# A nanobody against the sheet edge of a Bacillus Bro-N domain-containing protein

The binder covers an edge and part of a face of a β-sheet in a Bro-N domain-containing protein from Bacillus, and reaches a neighbouring helix. This surface offers exposed backbone, aromatic rings and several glutamates. The binder is a 125-residue nanobody, numbered sequentially along the chain rather than by an antibody scheme. All structures and binding effects here are computed, and none is measured.

Target sequence: MNAENLEVFKVGEFFYESECGKVRSIRAVEVVDGSVLFLAHDIAKHVLGVSNPFSLTRSVDDRSKVELVLTFTEGQNPQRYILVDLEGLRCMVYRARSSEVNRLDFINWIKQKSVN

Starting binder: EVQLVESGGGVVQPGGSLRLSCAASGFTFSDYFMSWVRQAPGKGPEWVSSISGIGSLPLYADSVKGRFTISRDNSKNTLYLQMNSLRPEDTALYYCARDSEPGGVRWYGDYFDHSSQGTLVTVSS

Co-folded model of the target and the binder:
Amino acid sequence: MNAENLEVFKVGEFFYESECGKVRSIRAVEVVDGSVLFLAHDIAKHVLGVSNPFSLTRSVDDRSKVELVLTFTEGQNPQRYILVDLEGLRCMVYRARSSEVNRLDFINWIKQKSVN
Amino acid sequence: EVQLVESGGGVVQPGGSLRLSCAASGFTFSDYFMSWVRQAPGKGPEWVSSISGIGSLPLYADSVKGRFTISRDNSKNTLYLQMNSLRPEDTALYYCARDSEPGGVRWYGDYFDHSSQGTLVTVSS
């Protein structure tokens, strides 16, 4: 997807609570069309336990990822982030060699919480 | 008709403690993140603390970490804020609020669709 054609409506966080009680945060944006994009770093690090998100985002279809300049904390300088849609997220979760959560439960949960 | 009714405000000395309560009705309480927000005289609203629907994720502003404890009792539809080691700068109108979306999602800048009227906390010697 093309960053020039995206208008970010709002920024926020999704908090996945696994059965063990550990909560995993994933920063996200809502685009003005209502669709949701997720920070690839947070999926890789907080959900999958992978320190380098590039290893997982490299194979994600270009239509399912974008690089955006965003600010999540008021007063901080904007930073560049790789974001993925639900298909890109699914690709990352199932291609990773390991995961700190149940993959199907996580995918079902995030789909439910991000669909309008 | 979503209703949030807070109580427990008052006047305390620096270093003192207060416990705020917020009774909720008109919605499935356990589905929502709940928050405490405060507004000091002449200032805008300041987010203080939030807690997830089942109570497993408390979140705090840096200014209150280690001193305030948020909790909830879903069997009583009640939200709590235990405020310890109170300082004069904690003086504010405190109100509880419900997130605009149920579950584990929070959007910055569009947090709340319902809030209580507020209870005054004054910390002075």

In the starting model, the binder's third binding loop, CDR3, lies along a target strand, with binder G104, R106 and Y108 pairing their backbones with target F15, E13 and V11, respectively. Binder W107 spreads across the sheet. CDR2 meets target E17, and F33 of CDR1 rests against target F15. Each candidate is built on and compared with the baseline, the best design so far.

## The CDR3 side chains and their neighbours

Candidate 1 changes the binder by S56G and V105T, and the predicted result is weaker binding. In the baseline, binder S56 hydrogen-bonds to target E17, while binder V105 lies against target F14 and K113. The candidate has no reliable bound structure. Threonine may be too polar beside F14, but the effects of the two substitutions cannot be separated. Neither is kept.

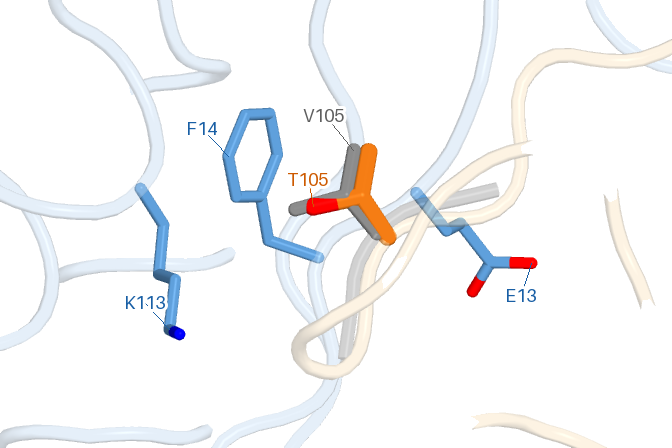
V105T near target E13, F14 and K113, with the old side chain in gray, the new one in orange and target residues in blue. Here and below, any dashes link polar atoms that lie close in one sampled model; the text goes by what most predictions agree on, which may be fewer bonds.

Introduced together in candidate 2, W107Y and Y108I are a setback for modelled binding. Binder W107 normally spans target K10 to G12, F14, A28 to E30 and V36. Binder Y108 covers target V11 to E13 and F72, and hydrogen-bonds to E13. The model cannot place this candidate with confidence, so lost aromatic surface is only a plausible cause. The baseline stands.

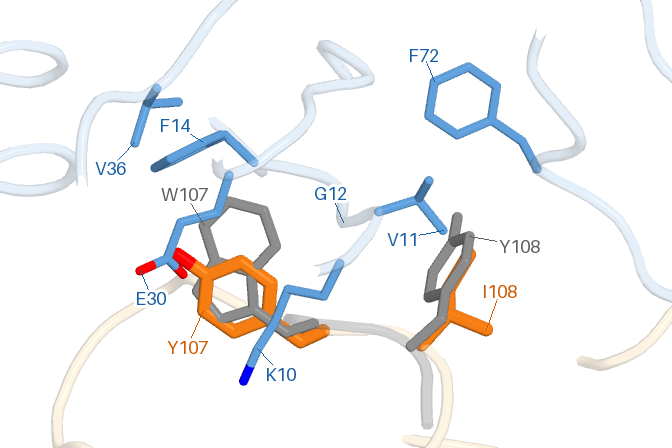
W107Y and Y108I among target residues including K10, V11, F14, E30 and F72.

Candidate 3 examines W107Y alone, and predicted binding is diminished. Again no dependable pose emerges, even with binder Y108 intact. Tyrosine's single ring probably cannot cover the patch that tryptophan's fused rings span, and tryptophan stays.

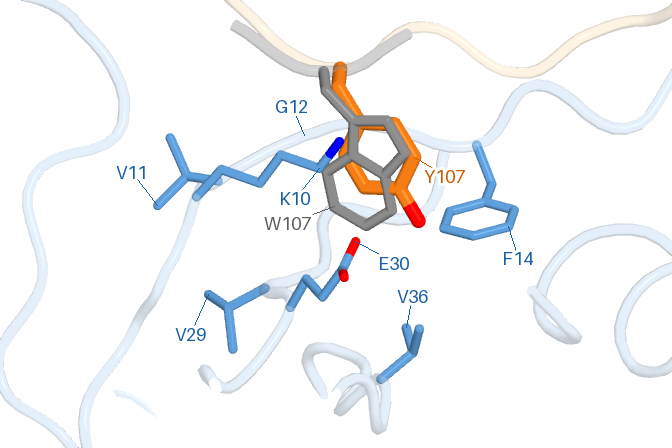
W107Y with target K10, V11, G12, F14, V29, E30 and V36.

## CDR2 and the helix side of CDR3

In candidate 4, G53L makes the nanobody a stronger binder in the prediction. Binder G53 has no consistent contact with the target, whereas L53 hydrogen-bonds to target E17 through its backbone. Binder S56 also comes to touch target G21 and bond to its backbone. Since the leucine side chain makes none of these contacts, it may act by settling CDR2 into a suitable shape. G53L enters the baseline.

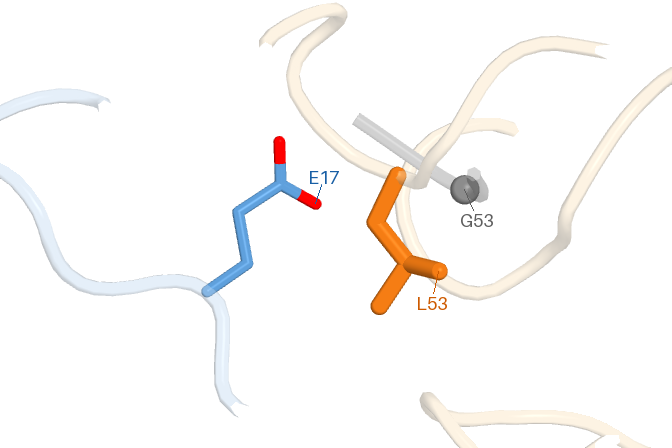
G53L beside target E17.

Candidate 5, V105R, reads as a loss for computed binding. Arginine keeps valine's contact with target F14, but trades the packing against target K113 for hydrogen bonds to the K113 backbone and to target N116. Polar bonds at the end of a chain compete with water and may not repay the loss of a compact nonpolar fit. The substitution is dropped.

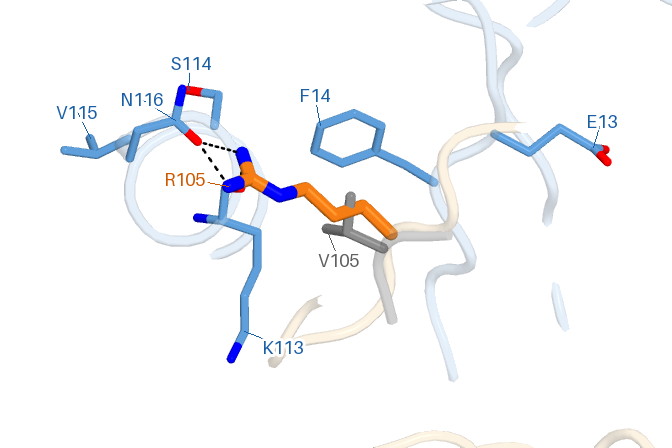
V105R with target E13, F14 and the stretch from K113 to N116.

Candidate 6 alters the binder by G104D, and a large fall in predicted binding follows. Binder G104 pairs with the backbone of target F15, and with aspartate there the complex is no longer reliably modelled. A charged side chain is probably hard to accommodate where the chains run so close. Glycine is retained.

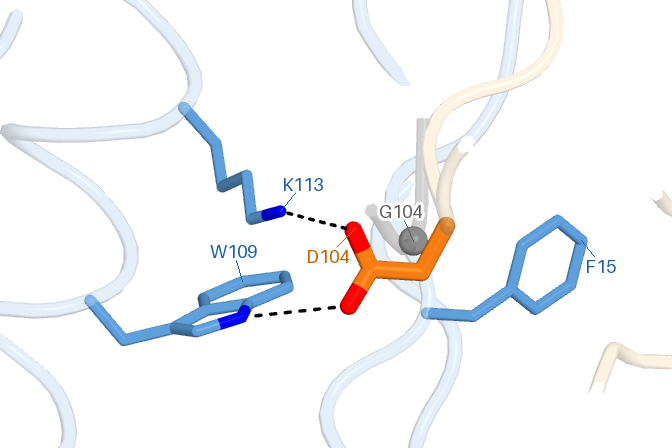
G104D near target F15, W109 and K113.

Brought together in candidate 7, S56G and V105I are a large improvement in predicted binding. Binder G56 keeps its backbone hydrogen bond to target E17 but gives up serine's other contacts with E17 and G21. Binder I105 meets target F14 and K113 as valine does, and binder W107 loses touch with target V36.

These contacts do not explain the gain. Isoleucine may fill its site better, or glycine may ease the CDR2 turn, but neither is tested alone. Candidate 1 also carries S56G, though with threonine at 105 and without G53L, so the comparison does not settle the matter. Both substitutions are carried forward.

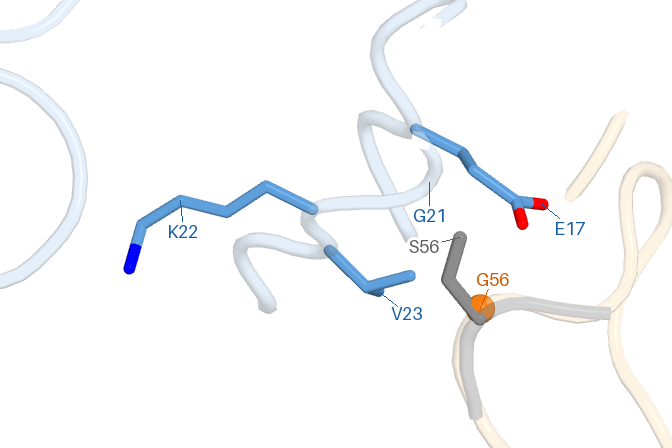
S56G with target E17, G21, K22 and V23.

Candidate 8 tests L57T, and modelled binding is sharply reduced. Binder L57 nestles against target F15 and V23. Threonine still reaches V23 and adds a hydrogen bond to the backbone of target G21, but the F15 contact disappears, as does the bond from binder G56 to target E17. Leucine's longer nonpolar side chain seems both to cover F15 and to help position the loop, and it stays.

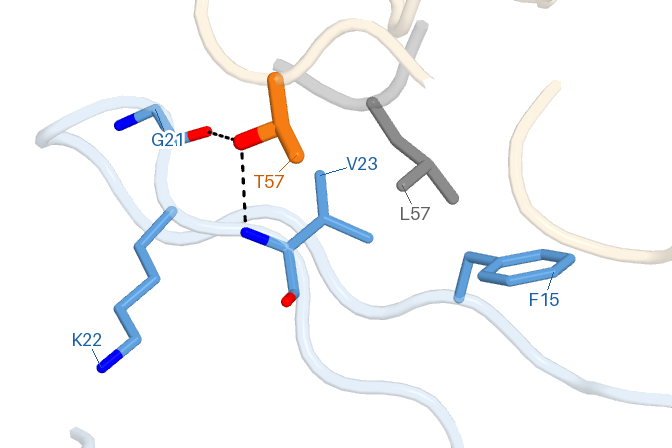
L57T with target F15, G21, K22 and V23.

## The flanks of the binding loops

In candidate 9, R106H and D110G leave the binder with much weaker predicted affinity. Binder R106 pairs with the backbone of target E13 and lies against target F15, while binder D110 only grazes target K10 in this baseline. No trustworthy pose is available for the candidate. Position 106 has more contact to lose, but the pair does not isolate it, and both substitutions are set aside.

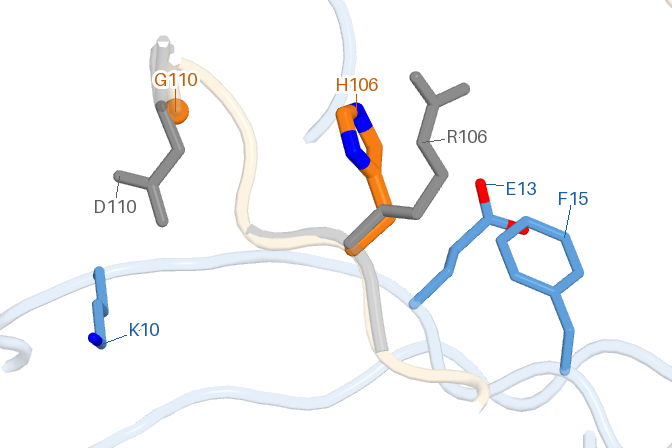
R106H and D110G near target K10, E13 and F15.

Candidate 10, I54K, looks like a non-event for computed binding. Lysine preserves isoleucine's packing and backbone hydrogen bond with target E17, and adds a bond to the E17 backbone and a salt bridge to target E19. The cost of taking water from these groups and restraining a flexible side chain may cancel the benefit. The baseline keeps I54.

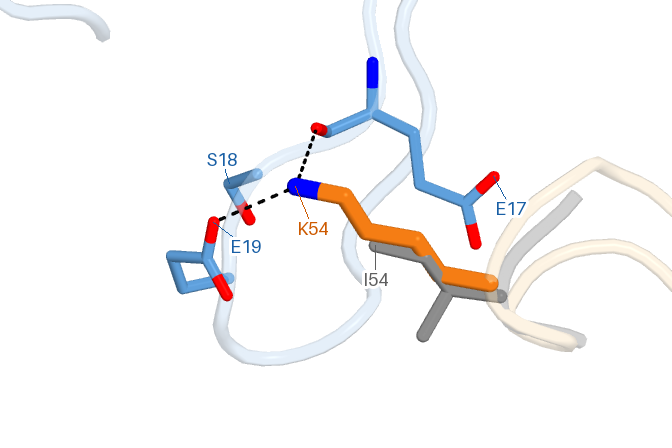
I54K with target E17, S18 and E19.

Candidate 11 modifies the binder by S100K, and predicted binding is enhanced. Position 100 lies early in CDR3, where neither serine nor lysine makes lasting contact with the target. The only contact gained is between binder W107 and target A28. An indirect effect on loop shape or charge is possible, but the cause is unclear. S100K joins the baseline.

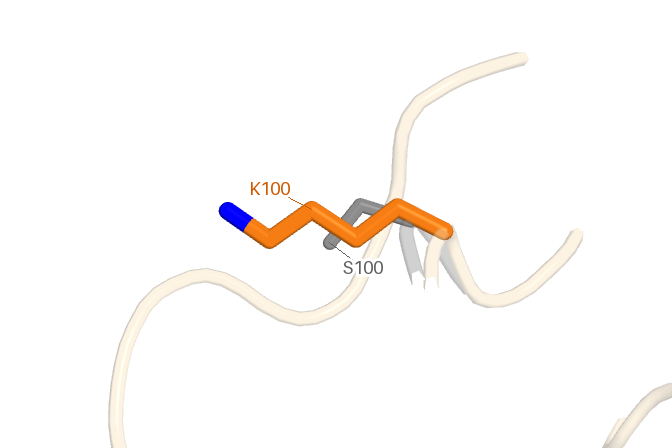
S100K, with no target residue close enough to be drawn.

Placed in this baseline as candidate 12, R106M is a major setback for expected binding. Methionine retains both the backbone pairing with target E13 and the contact with target F15. Binder I54 even gains contact with target G21, and binder D110 forms a salt bridge with target K10. The contacts therefore do not account for the loss, although arginine's positive charge may matter near the target's glutamates. R106 is retained.

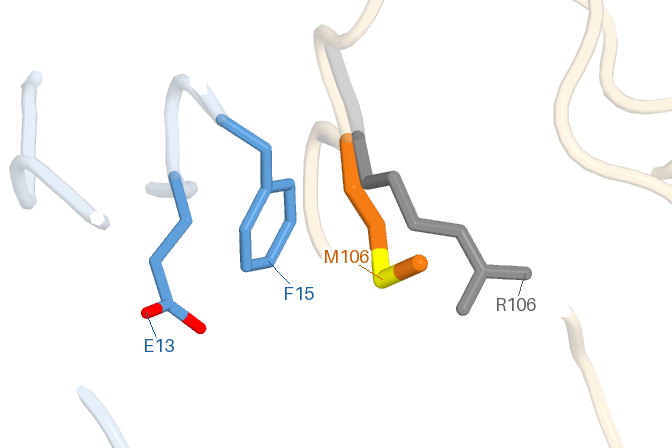
R106M beside target E13 and F15.

## The backbone contacts and the sheet face

Candidate 13 examines G55R, and predicted binding is greatly diminished. Binder G55 sits in the CDR2 turn and hydrogen-bonds to target E17 through its backbone. With arginine, the binder's placement becomes uncertain. The turn may need glycine's small size or its freedom of backbone angles, whatever the attraction between arginine and glutamate. The baseline is unchanged.

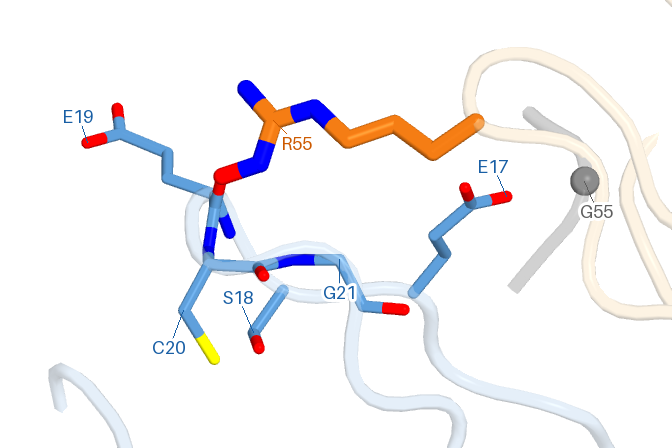
G55R with the target segment from E17 to G21.

In candidate 14, I54D and R106S render the binder far less potent in the prediction. In the baseline, binder I54 touches target E17 and E19, and binder R106 engages target E13 and F15. The candidate yields no credible complex. Aspartate could repel the nearby glutamates, and serine lacks arginine's reach and charge, so either or both may be responsible. Neither is kept.

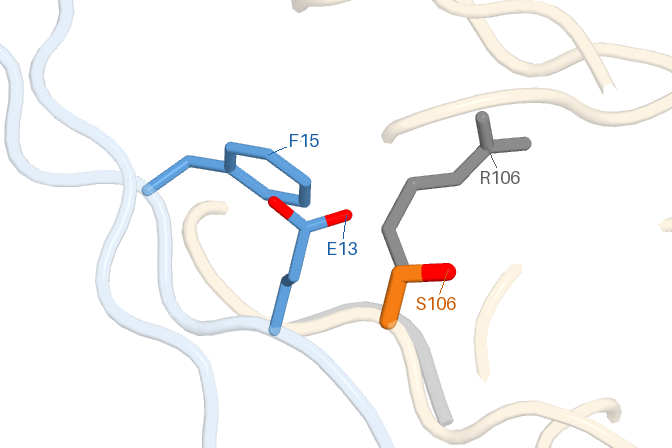
R106S beside target E13 and F15.

Candidate 15, G104A, amounts to a heavy loss for modelled binding. Alanine preserves the backbone pairing with target F15 and newly touches W109 in the target helix, while binder W107 loses contact with target A28. Taken with G104D, this suggests that even a methyl group crowds the site or disturbs the shape of CDR3. Glycine stays.

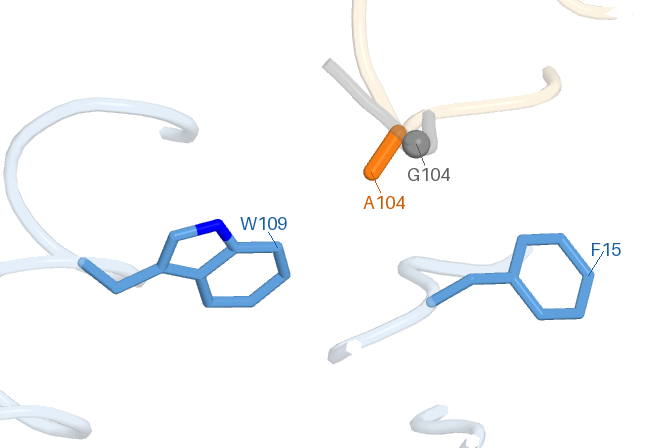
G104A with target F15 and W109.

Candidate 16 applies W107Y to the current baseline, and predicted binding is severely impaired. Tyrosine touches target K10 and hydrogen-bonds to target E30, but gives up tryptophan's contacts with target V11, G12, F14, A28 and V29. Binder I105 also parts from target K113. This supports the inference from candidate 3 that the site needs a broad ring system, and W107 is retained.

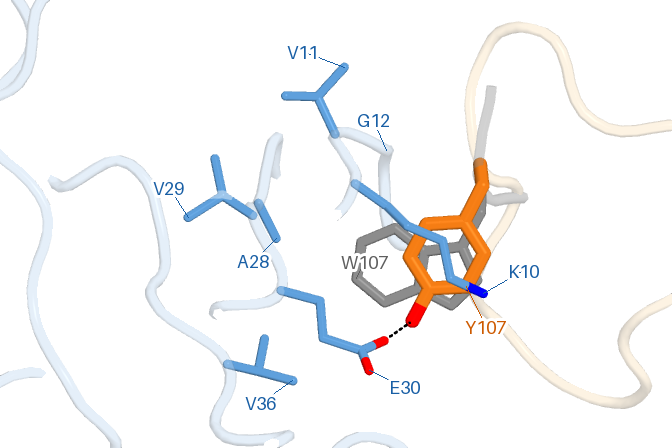
W107Y among target K10, V11, G12, A28, V29, E30 and V36.

## The whole interface

The best design in the series is candidate 11, which carries G53L, S56G, S100K and V105I. It is predicted to bind far better than the start, and its interface is modelled with confidence.

Final binder: EVQLVESGGGVVQPGGSLRLSCAASGFTFSDYFMSWVRQAPGKGPEWVSSISLIGGLPLYADSVKGRFTISRDNSKNTLYLQMNSLRPEDTALYYCARDKEPGGIRWYGDYFDHSSQGTLVTVSS

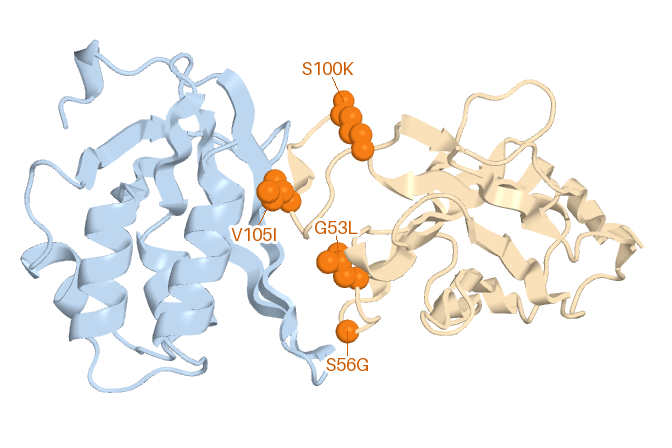
The final complex, with the target in pale blue, the binder in pale orange and side chains that differ from the start as orange spheres.

The predictions favor a CDR3 that pairs its backbone with the target strand through binder positions 104, 106 and 108. They prefer glycine at 104, arginine at 106 and tryptophan at 107 to cover the sheet. Position 105 appears to suit a branched nonpolar side chain against target F14 and K113. Binder Y108 adds aromatic packing, though it is never varied alone, and lysine at 100 helps without a steady target contact.

In CDR2, the predictions favor a turn that holds target E17 with the side chain of binder S52 and the backbone of positions 53 to 56. Leucine is preferred at 53 and glycine at 55, while 54 accepts isoleucine or lysine. Glycine at 56 is supported only alongside I105. Leucine at 57 covers target V23 and joins binder F33 against target F15.

The predictions disfavor adding a side chain at binder 104 or a bulky one at 55, shrinking the ring at 107, replacing arginine at 106, and putting polar residues at 57 or 105. On this surface, an extra hydrogen bond is not expected to make up for lost nonpolar packing.